# Side-chain requirements of a nanobody directed at a DsrE family protein

A surface that mixes carboxylates with small nonpolar patches poses a double problem: a binder must cover the nonpolar atoms without leaving charged groups stripped of water and unpaired. The site studied here, on a DsrE family protein from an Acidimicrobiia bacterium, was of this kind, with aspartates and glutamates lying among alanine, leucine and methionine on helices and adjoining loops.

Target sequence: MNKRKIIFYSSTGPDADDGAWRAFRYAERAANADVEAEIVLVGPATGLMRRDARNRLEGKVRDSVDAVLAMDVPIWLSPGCAEYRGVTDVDLKETGAAVREMGEMFQDIAAGAQLFPCDS

Starting nanobody sequence: QVQLVESGGGLVQAGGSLRLSCAASGSTFSGLVMGWYRQAPGKERELVAAINTRGNYTYYADSVKGRFTISRDNAKNTVYLQMNSLKPEDTAVYYCAALLLSIYRRYWGQGTQVTVSS

Modelled complex:
Amino acid sequence: MNKRKIIFYSSTGPDADDGAWRAFRYAERAANADVEAEIVLVGPATGLMRRDARNRLEGKVRDSVDAVLAMDVPIWLSPGCAEYRGVTDVDLKETGAAVREMGEMFQDIAAGAQLFPCDS
Amino acid sequence: QVQLVESGGGLVQAGGSLRLSCAASGSTFSGLVMGWYRQAPGKERELVAAINTRGNYTYYADSVKGRFTISRDNAKNTVYLQMNSLKPEDTAVYYCAALLLSIYRRYWGQGTQVTVSS
Repeated sequence: MNKRKIIFYSSTGPDADDGAWRAFRYAERAANADVEAEIVLVGPATGLMRRDARNRLEGKVRDSVDAVLAMDVPIWLSPGCAEYRGVTDVDLKETGAAVREMGEMFQDIAAGAQLFPCDS
Repeated sequence: QVQLVESGGGLVQAGGSLRLSCAASGSTFSGLVMGWYRQAPGKERELVAAINTRGNYTYYADSVKGRFTISRDNAKNTVYLQMNSLKPEDTAVYYCAALLLSIYRRYWGQGTQVTVSS
């Protein structure tokens, strides 16, 4: 059992810049290397889970997001921000993303998870 | 702890079709991310297709996109790979793989040979 996971952390929203999706590109590569990965989205980044934001994706970025979703890489959203950013119950059901208290992320880090900030 | 049994391989002419099946046991199937890998002689094993636990997202390697379809039947604890328009380059041993999310462990089947003749 591998308890060391990488938490790919992002606060960048679904503006026109594909760099907002960097956490997904990194998580895909970690998962392909058999490294346990999860994604934490806070603030504006919670909006990445809206269907409209996902539907704008093309090319390699879309391939990475599709792979992350097909592998059920856990995607955690900060409390309150997802609703404020328009993330619906349908978005959560489609993606498998869920709201999680930030304290749980800190407990994971204290237990050995590695935090990988993906914002520039 | 998770056991995977592949079936459906064989010899087929180029342009033909095969359907691979993989029956899973030893854990709750709905907790398994399922995938198909293949390995040709002298090459590294490569991911061909994957499907998430709920079946609503799929991934395909570029080399098979449009020709192969992965699907799952949770009632039968089985994942399928429909392979159409087969090419000699598809010749490989195909492996079913399961990722058990609760403990983050990948399990492998023993493989089934697919041979595509010209």

The changes in binding reflect how a model judged each variant's interface, so structures and outcomes alike were computed rather than measured. Each mutant was compared with its parent, the best design up to that point. Residues are numbered sequentially along each chain, not by an antibody scheme.

## 1. R106G

Arg106, in the binder's CDR3, formed a salt bridge with target Asp34. R106G, when placed in the parent, shifted predicted binding very unfavorably. No reliable pose emerged, probably because glycine removed the ion pair and made the loop more flexible.

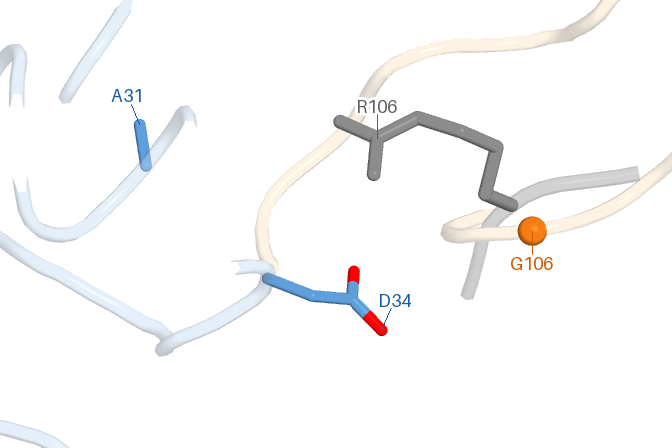
R106G near target Ala31 and Asp34, with the old side chain in gray, the new residue in orange and target residues in blue. Throughout, dashed lines are the polar contacts of just the one model drawn; some don't hold up in repeat predictions, and the text doesn't count them.

## 2. N52G

In CDR2, Asn52 shared a backbone-to-backbone hydrogen bond with target Ala70 and rested against Ala70 and Asp72. Incorporating N52G was predicted to reduce affinity greatly. The mutant could not be placed with confidence. Since glycine can still make backbone hydrogen bonds, the likely loss was side-chain packing or loop shape.

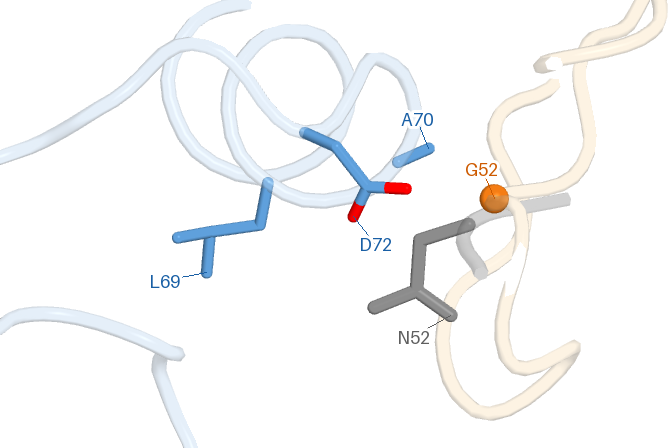
N52G with target Leu69, Ala70 and Asp72.

## 3. N52H

This edit put an imidazole where the binder's Asn52 met target Ala70 and Asp72. For the N52H mutant, modelled binding deteriorated sharply. Its position on the target was uncertain, but the ring may have been too large for a space that suited an amide.

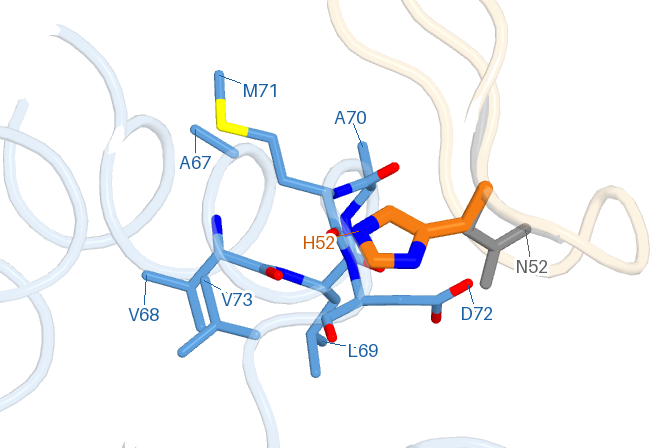
N52H overlaid on the parent's pose, beside the target segment from Ala67 to Val73.

## 4. R106P

Proline replaced the CDR3 arginine that paired with target Asp34. With the binder carrying R106P, its affinity was expected to fall steeply. No credible complex resulted. Proline offers no charge and restricts the backbone, and either property could have contributed.

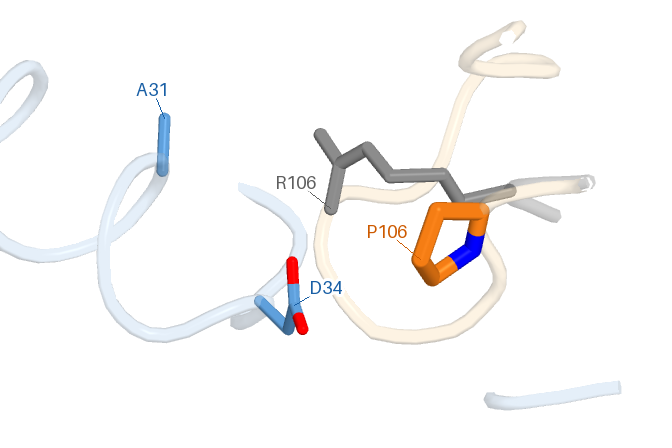
R106P overlaid on the parent's pose, near target Ala31 and Asp34.

## 5. Y57F

Tyr57 of CDR2 hydrogen-bonded to the target's Arg54 and lay against its Leu69, Ala70 and Glu94. Y57F left the binder's predicted hold tighter than the parent's, and the edit was carried forward. Phe57 kept the contacts with Leu69 and Glu94, exchanged Ala70 for Thr95 and gave up the hydrogen bond. The hydroxyl may have cost more to bury than that bond repaid, or its removal may have let the ring settle better.

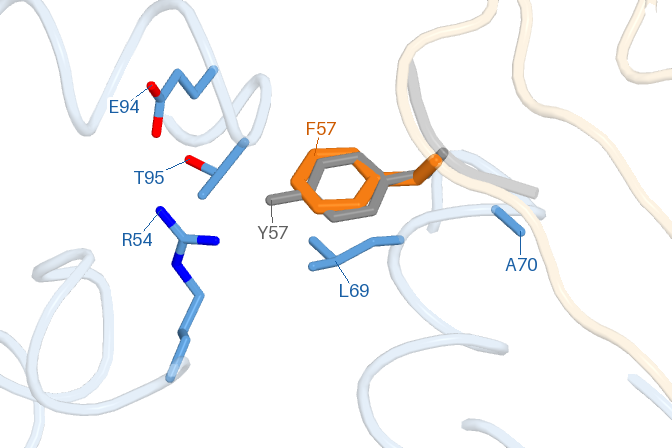
Y57F among target Arg54, Leu69, Ala70, Glu94 and Thr95.

## 6. Y104N

In the new parent, Tyr104 of CDR3 lay across target Val35 and Glu36 and hydrogen-bonded to the Val35 backbone. Placing Y104N in this parent moved computed binding far in the unfavorable direction. Asn104 touched only Glu36. The binder's Arg106 gained a hydrogen bond to the backbone of target Ala31, which apparently could not offset the loss of contact with Val35.

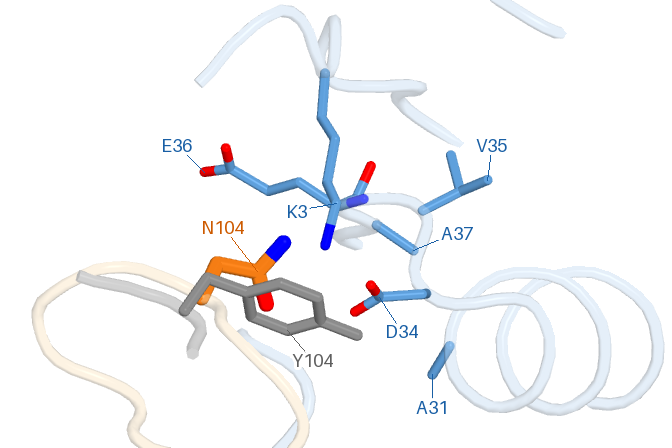
Y104N with target Lys3, Ala31, Asp34, Val35 and Glu36.

## 7. Y104R

Arginine was substituted for the same binder tyrosine, beside target Val35 and Glu36. Incorporating Y104R reduced predicted affinity, though less than Y104N had. Arg104 likewise kept only the Glu36 contact. A long cationic chain plausibly suited this acidic neighborhood better than a short amide, without replacing what tyrosine did at Val35.

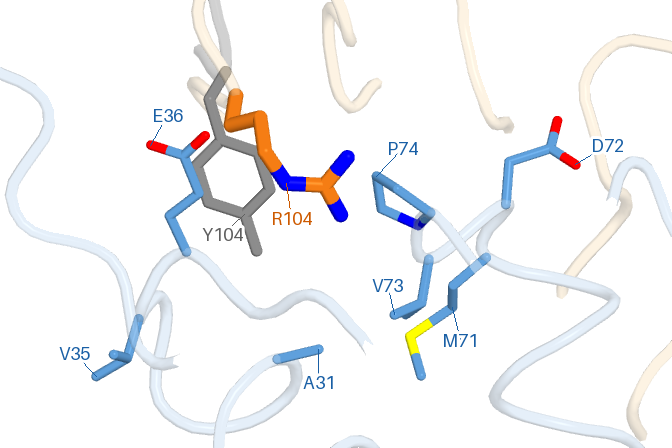
Y104R with target Val35, Glu36, Met71 and Asp72.

## 8. V33F

Val33 of CDR1 sat against target Met71 and Asp72. For the V33F mutant, computed binding deteriorated severely. No dependable pose was found, and a phenyl ring may simply have needed more room than the interface offered.

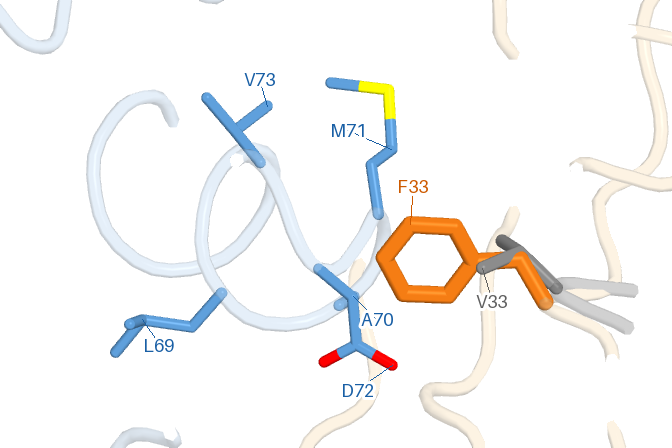
V33F beside the target segment from Leu69 to Val73.

## 9. N52R

In this parent, the binder's Asn52 hydrogen-bonded to target Asp72 while keeping its earlier contacts with Ala70 and Asp72. Were the binder to carry N52R, its predicted affinity would fall far below the parent's. The binding mode was unresolved. Despite the nearby carboxylate, arginine fared as glycine and histidine had, suggesting that the size and hydrogen-bonding geometry of asparagine mattered more than charge.

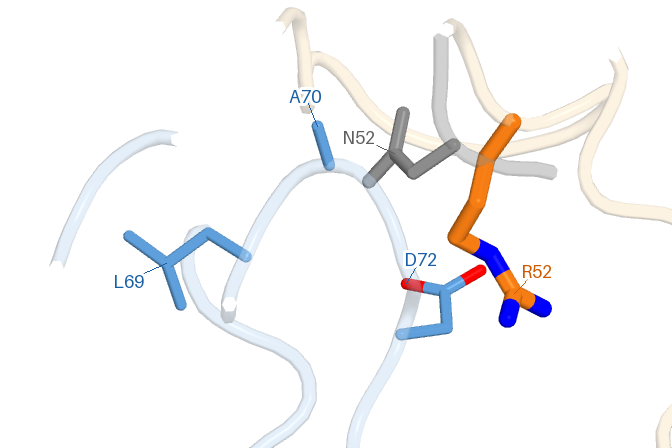
N52R overlaid on the parent's pose, with target Leu69, Ala70 and Asp72.

## 10. R106H

Histidine took the place of the binder's Arg106, the salt-bridge partner of target Asp34. R106H left the modelled hold much looser than the parent's. No trustworthy contacts could be assigned, but histidine, being shorter and mostly neutral, would probably pair poorly with the carboxylate.

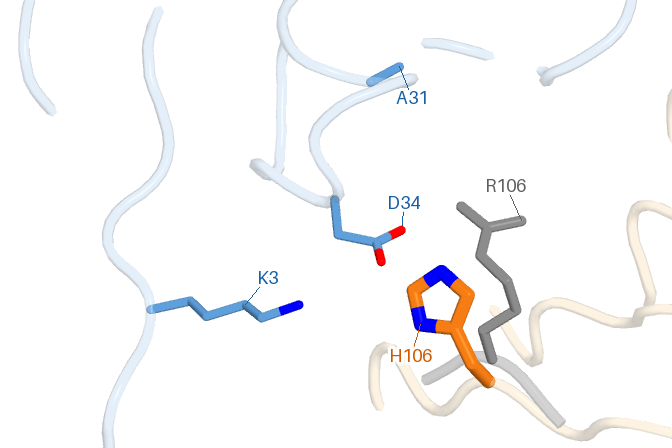
R106H overlaid on the parent's pose, near target Lys3, Ala31 and Asp34.

## 11. Y59P

Tyr59 of CDR2 leaned on Ala67 in a target helix. Y59P, introduced into the parent, produced a large unfavorable shift in predicted binding. The mutant had no well-defined pose. Proline removed the aromatic surface and may also have distorted the binder's strand, two effects that this edit could not separate.

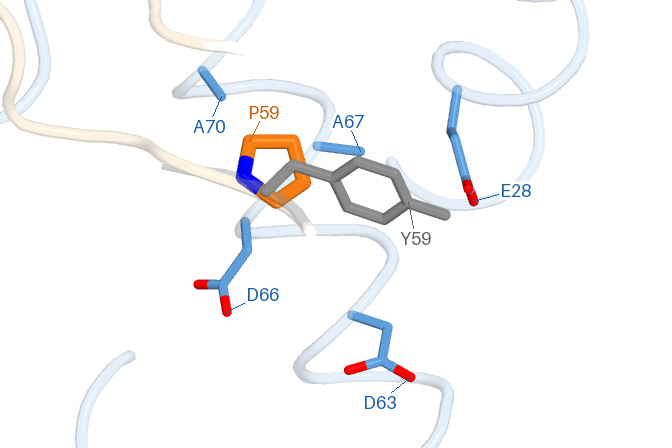
Y59P overlaid on the parent's pose, with target Asp63, Asp66, Ala67 and Ala70.

## 12. R54E

The binder's own Arg54, in CDR2, hydrogen-bonded to the backbone of target Lys93 and Glu94. Incorporating R54E was expected to reduce affinity drastically. The complex could not be modelled confidently. Reversing the charge would bring a carboxylate near target Glu94 and Asp72, making repulsion a plausible cause.

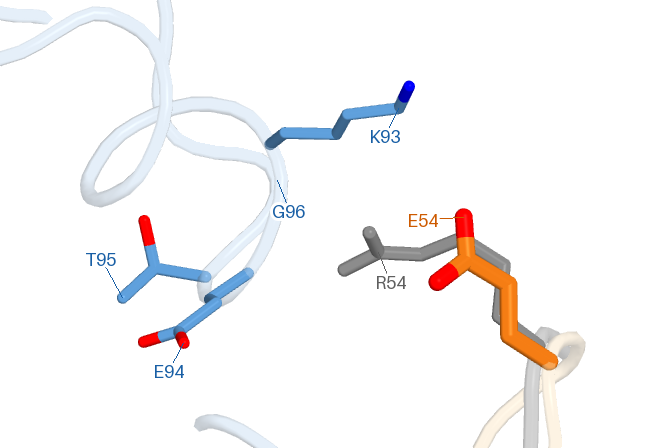
R54E overlaid on the parent's pose, beside target Lys93, Glu94, Thr95 and Gly96.

## 13. V33I

This edit added one methylene group to the binder's Val33, which contacted target Met71 and Asp72. For the V33I mutant, predicted binding deteriorated greatly. No reliable structure was available to show why, but together with V33F the result suggested very little room for growth.

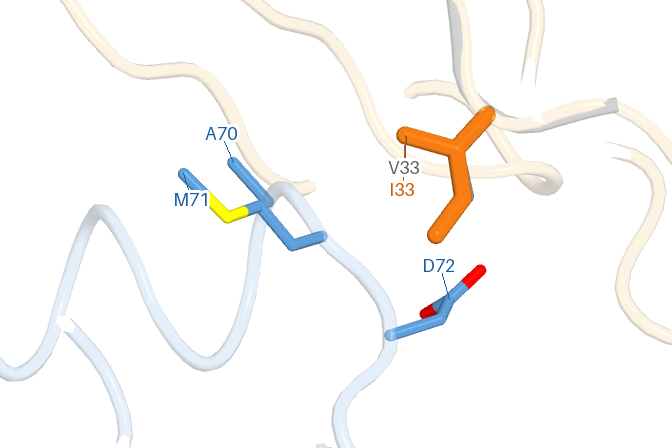
V33I overlaid on the parent's pose, with target Ala70, Met71 and Asp72.

## 14. F57K

The binder's Phe57 rested on target Leu69, Glu94 and Thr95. When the binder carried F57K, its computed affinity fell sharply. No convincing pose remained. Although lysine could in principle pair with Glu94, this patch seemed to prefer a flat nonpolar ring, consistent with the advantage of phenylalanine over tyrosine.

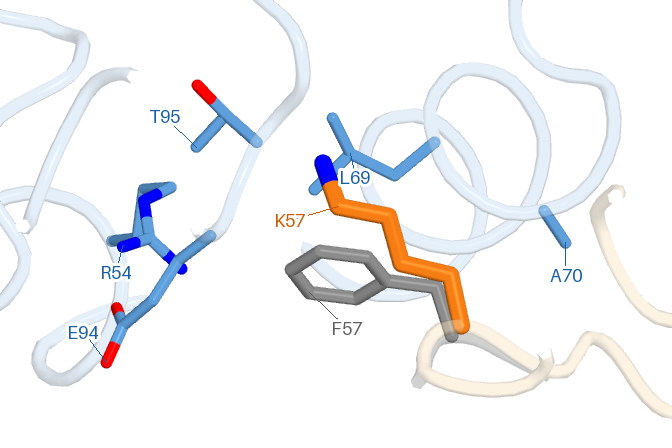
F57K overlaid on the parent's pose, among target Arg54, Leu69, Glu94 and Thr95.

## 15. R106K

Lysine replaced the binder's Arg106, keeping a positive charge opposite target Asp34. R106K left the predicted hold far looser than the parent's. As with the other substitutions here, the pose was uncertain. Charge alone therefore appeared insufficient, and the reach or forked hydrogen bonding of the guanidinium group was probably needed.

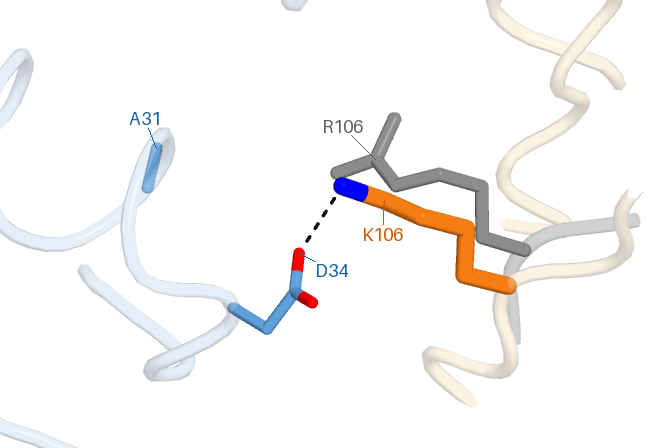
R106K near target Ala31 and Asp34.

## 16. T53R

Thr53 of CDR2 hydrogen-bonded to target Asp72 through both backbone and side chain. T53R, when placed in the parent, shifted predicted binding favorably and was carried forward alongside Y57F. Arg53 preserved the backbone bond, lay against Asp72 and formed a salt bridge with it. The ion pair and added packing presumably outweighed the loss of both the threonine hydroxyl and a contact between the binder's Leu101 and Asp72.

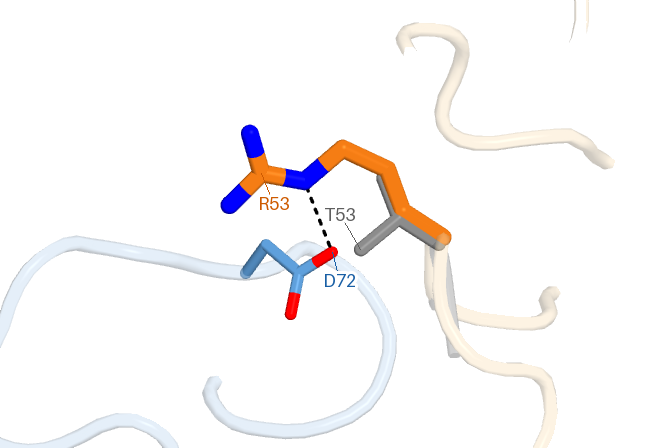
T53R with target Asp72.

## 17. I51L

Ile51 of CDR2 only grazed target Ala70. Incorporating I51L into the new parent reduced modelled affinity. Leu51 made equally marginal contact, but neighboring Asn52 lost its hydrogen bond and packing with target Asp72. The altered branching probably acted indirectly, by changing how the loop presented Asn52.

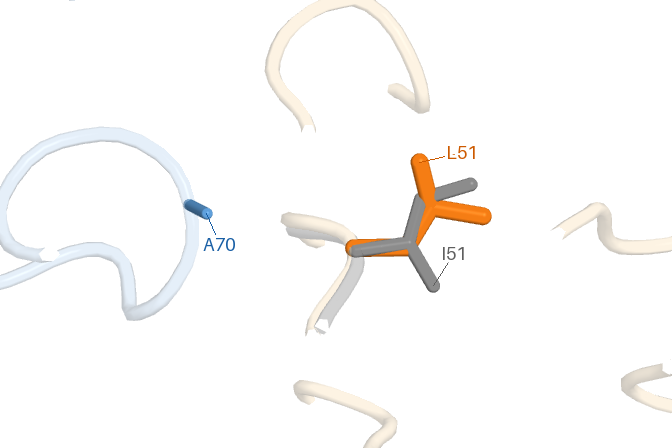
I51L with target Ala70.

## 18. Y104D

The binder's Tyr104 now touched target Lys3 as well as Val35 and Glu36, and retained its bond to the Val35 backbone. With Y104D in the binder, affinity was predicted to fall steeply. No pose could be assigned reliably. Aspartate lacks the ring and reach of tyrosine, and was probably also repelled by target Asp34 and Glu36.

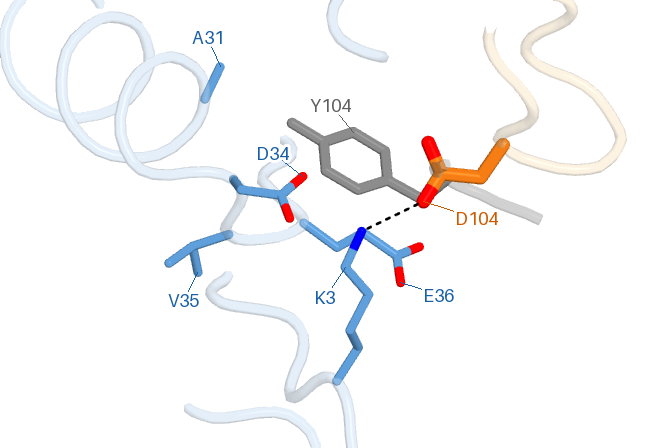
Y104D with target Lys3, Asp34, Val35 and Glu36.

## 19. R54W

In this parent, the binder's Arg54 hydrogen-bonded to the backbone of target Lys93. R54W left the predicted hold about as it was, and the parent was retained. Trp54 merely brushed target Asp72. Elsewhere in the binder, Asn56 lost its bond to the target's Glu94 backbone, while Arg106 gained one to the Ala31 backbone. These changes may have balanced out. Arginine thus seemed dispensable at position 54, which pointed to negative charge as the problem with R54E.

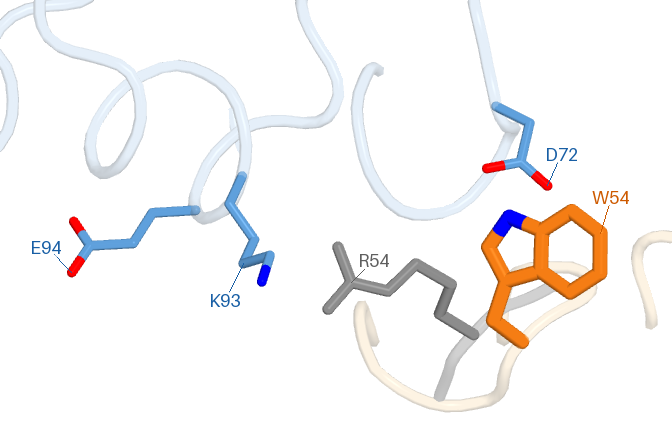
R54W with target Asp72, Lys93 and Glu94.

## The resulting design and the demands of the site

The best design carried Y57F and T53R. It was predicted to bind far better than the starting nanobody, although confidence in its modelled interface was moderate.

Final sequence: QVQLVESGGGLVQAGGSLRLSCAASGSTFSGLVMGWYRQAPGKERELVAAINRRGNFTYYADSVKGRFTISRDNAKNTVYLQMNSLKPEDTAVYYCAALLLSIYRRYWGQGTQVTVSS

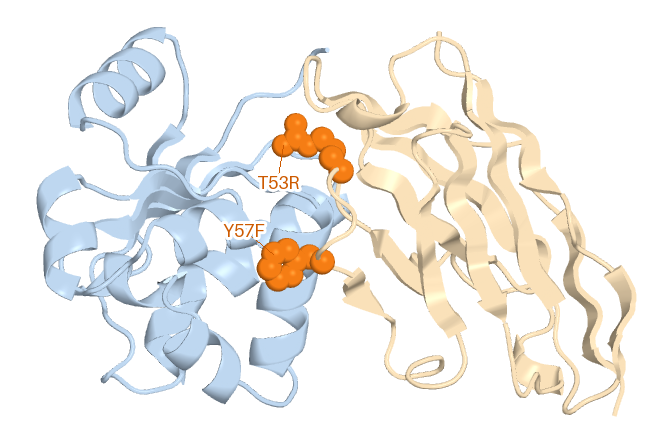
The whole final complex, with the target in pale blue, the binder in pale orange and the side chains changed by T53R and Y57F as orange spheres.

The predictions favored a binder that engaged the target from Leu69 to Asp72 mainly through CDR2, and the loop from Asp34 to Glu36 through CDR3. In each region a target aspartate was best met by a binder arginine: Asp72 by Arg53, and Asp34 by Arg106, for which even lysine was no substitute. Aromatic binder residues supplied much of the packing. Phenylalanine was preferred at 57, against target Leu69, Glu94 and Thr95, and tyrosine at 104, where it both covered target Val35 and bonded to its backbone. The binder's Tyr59 lay along a target helix, but was compared only with proline.

Close to target Ala70, Met71 and Asp72, the predictions favored keeping the binder's compact Val33 and Asn52, with Ile51 as a likely support. Position 54 was more permissive, accepting either arginine or tryptophan. They disfavored added bulk at 33 or 52, glycine or proline at the contact positions where these were tried, loss of the ring at 57 or 104, and acidic side chains at 54 or 104, which would face an already acidic surface.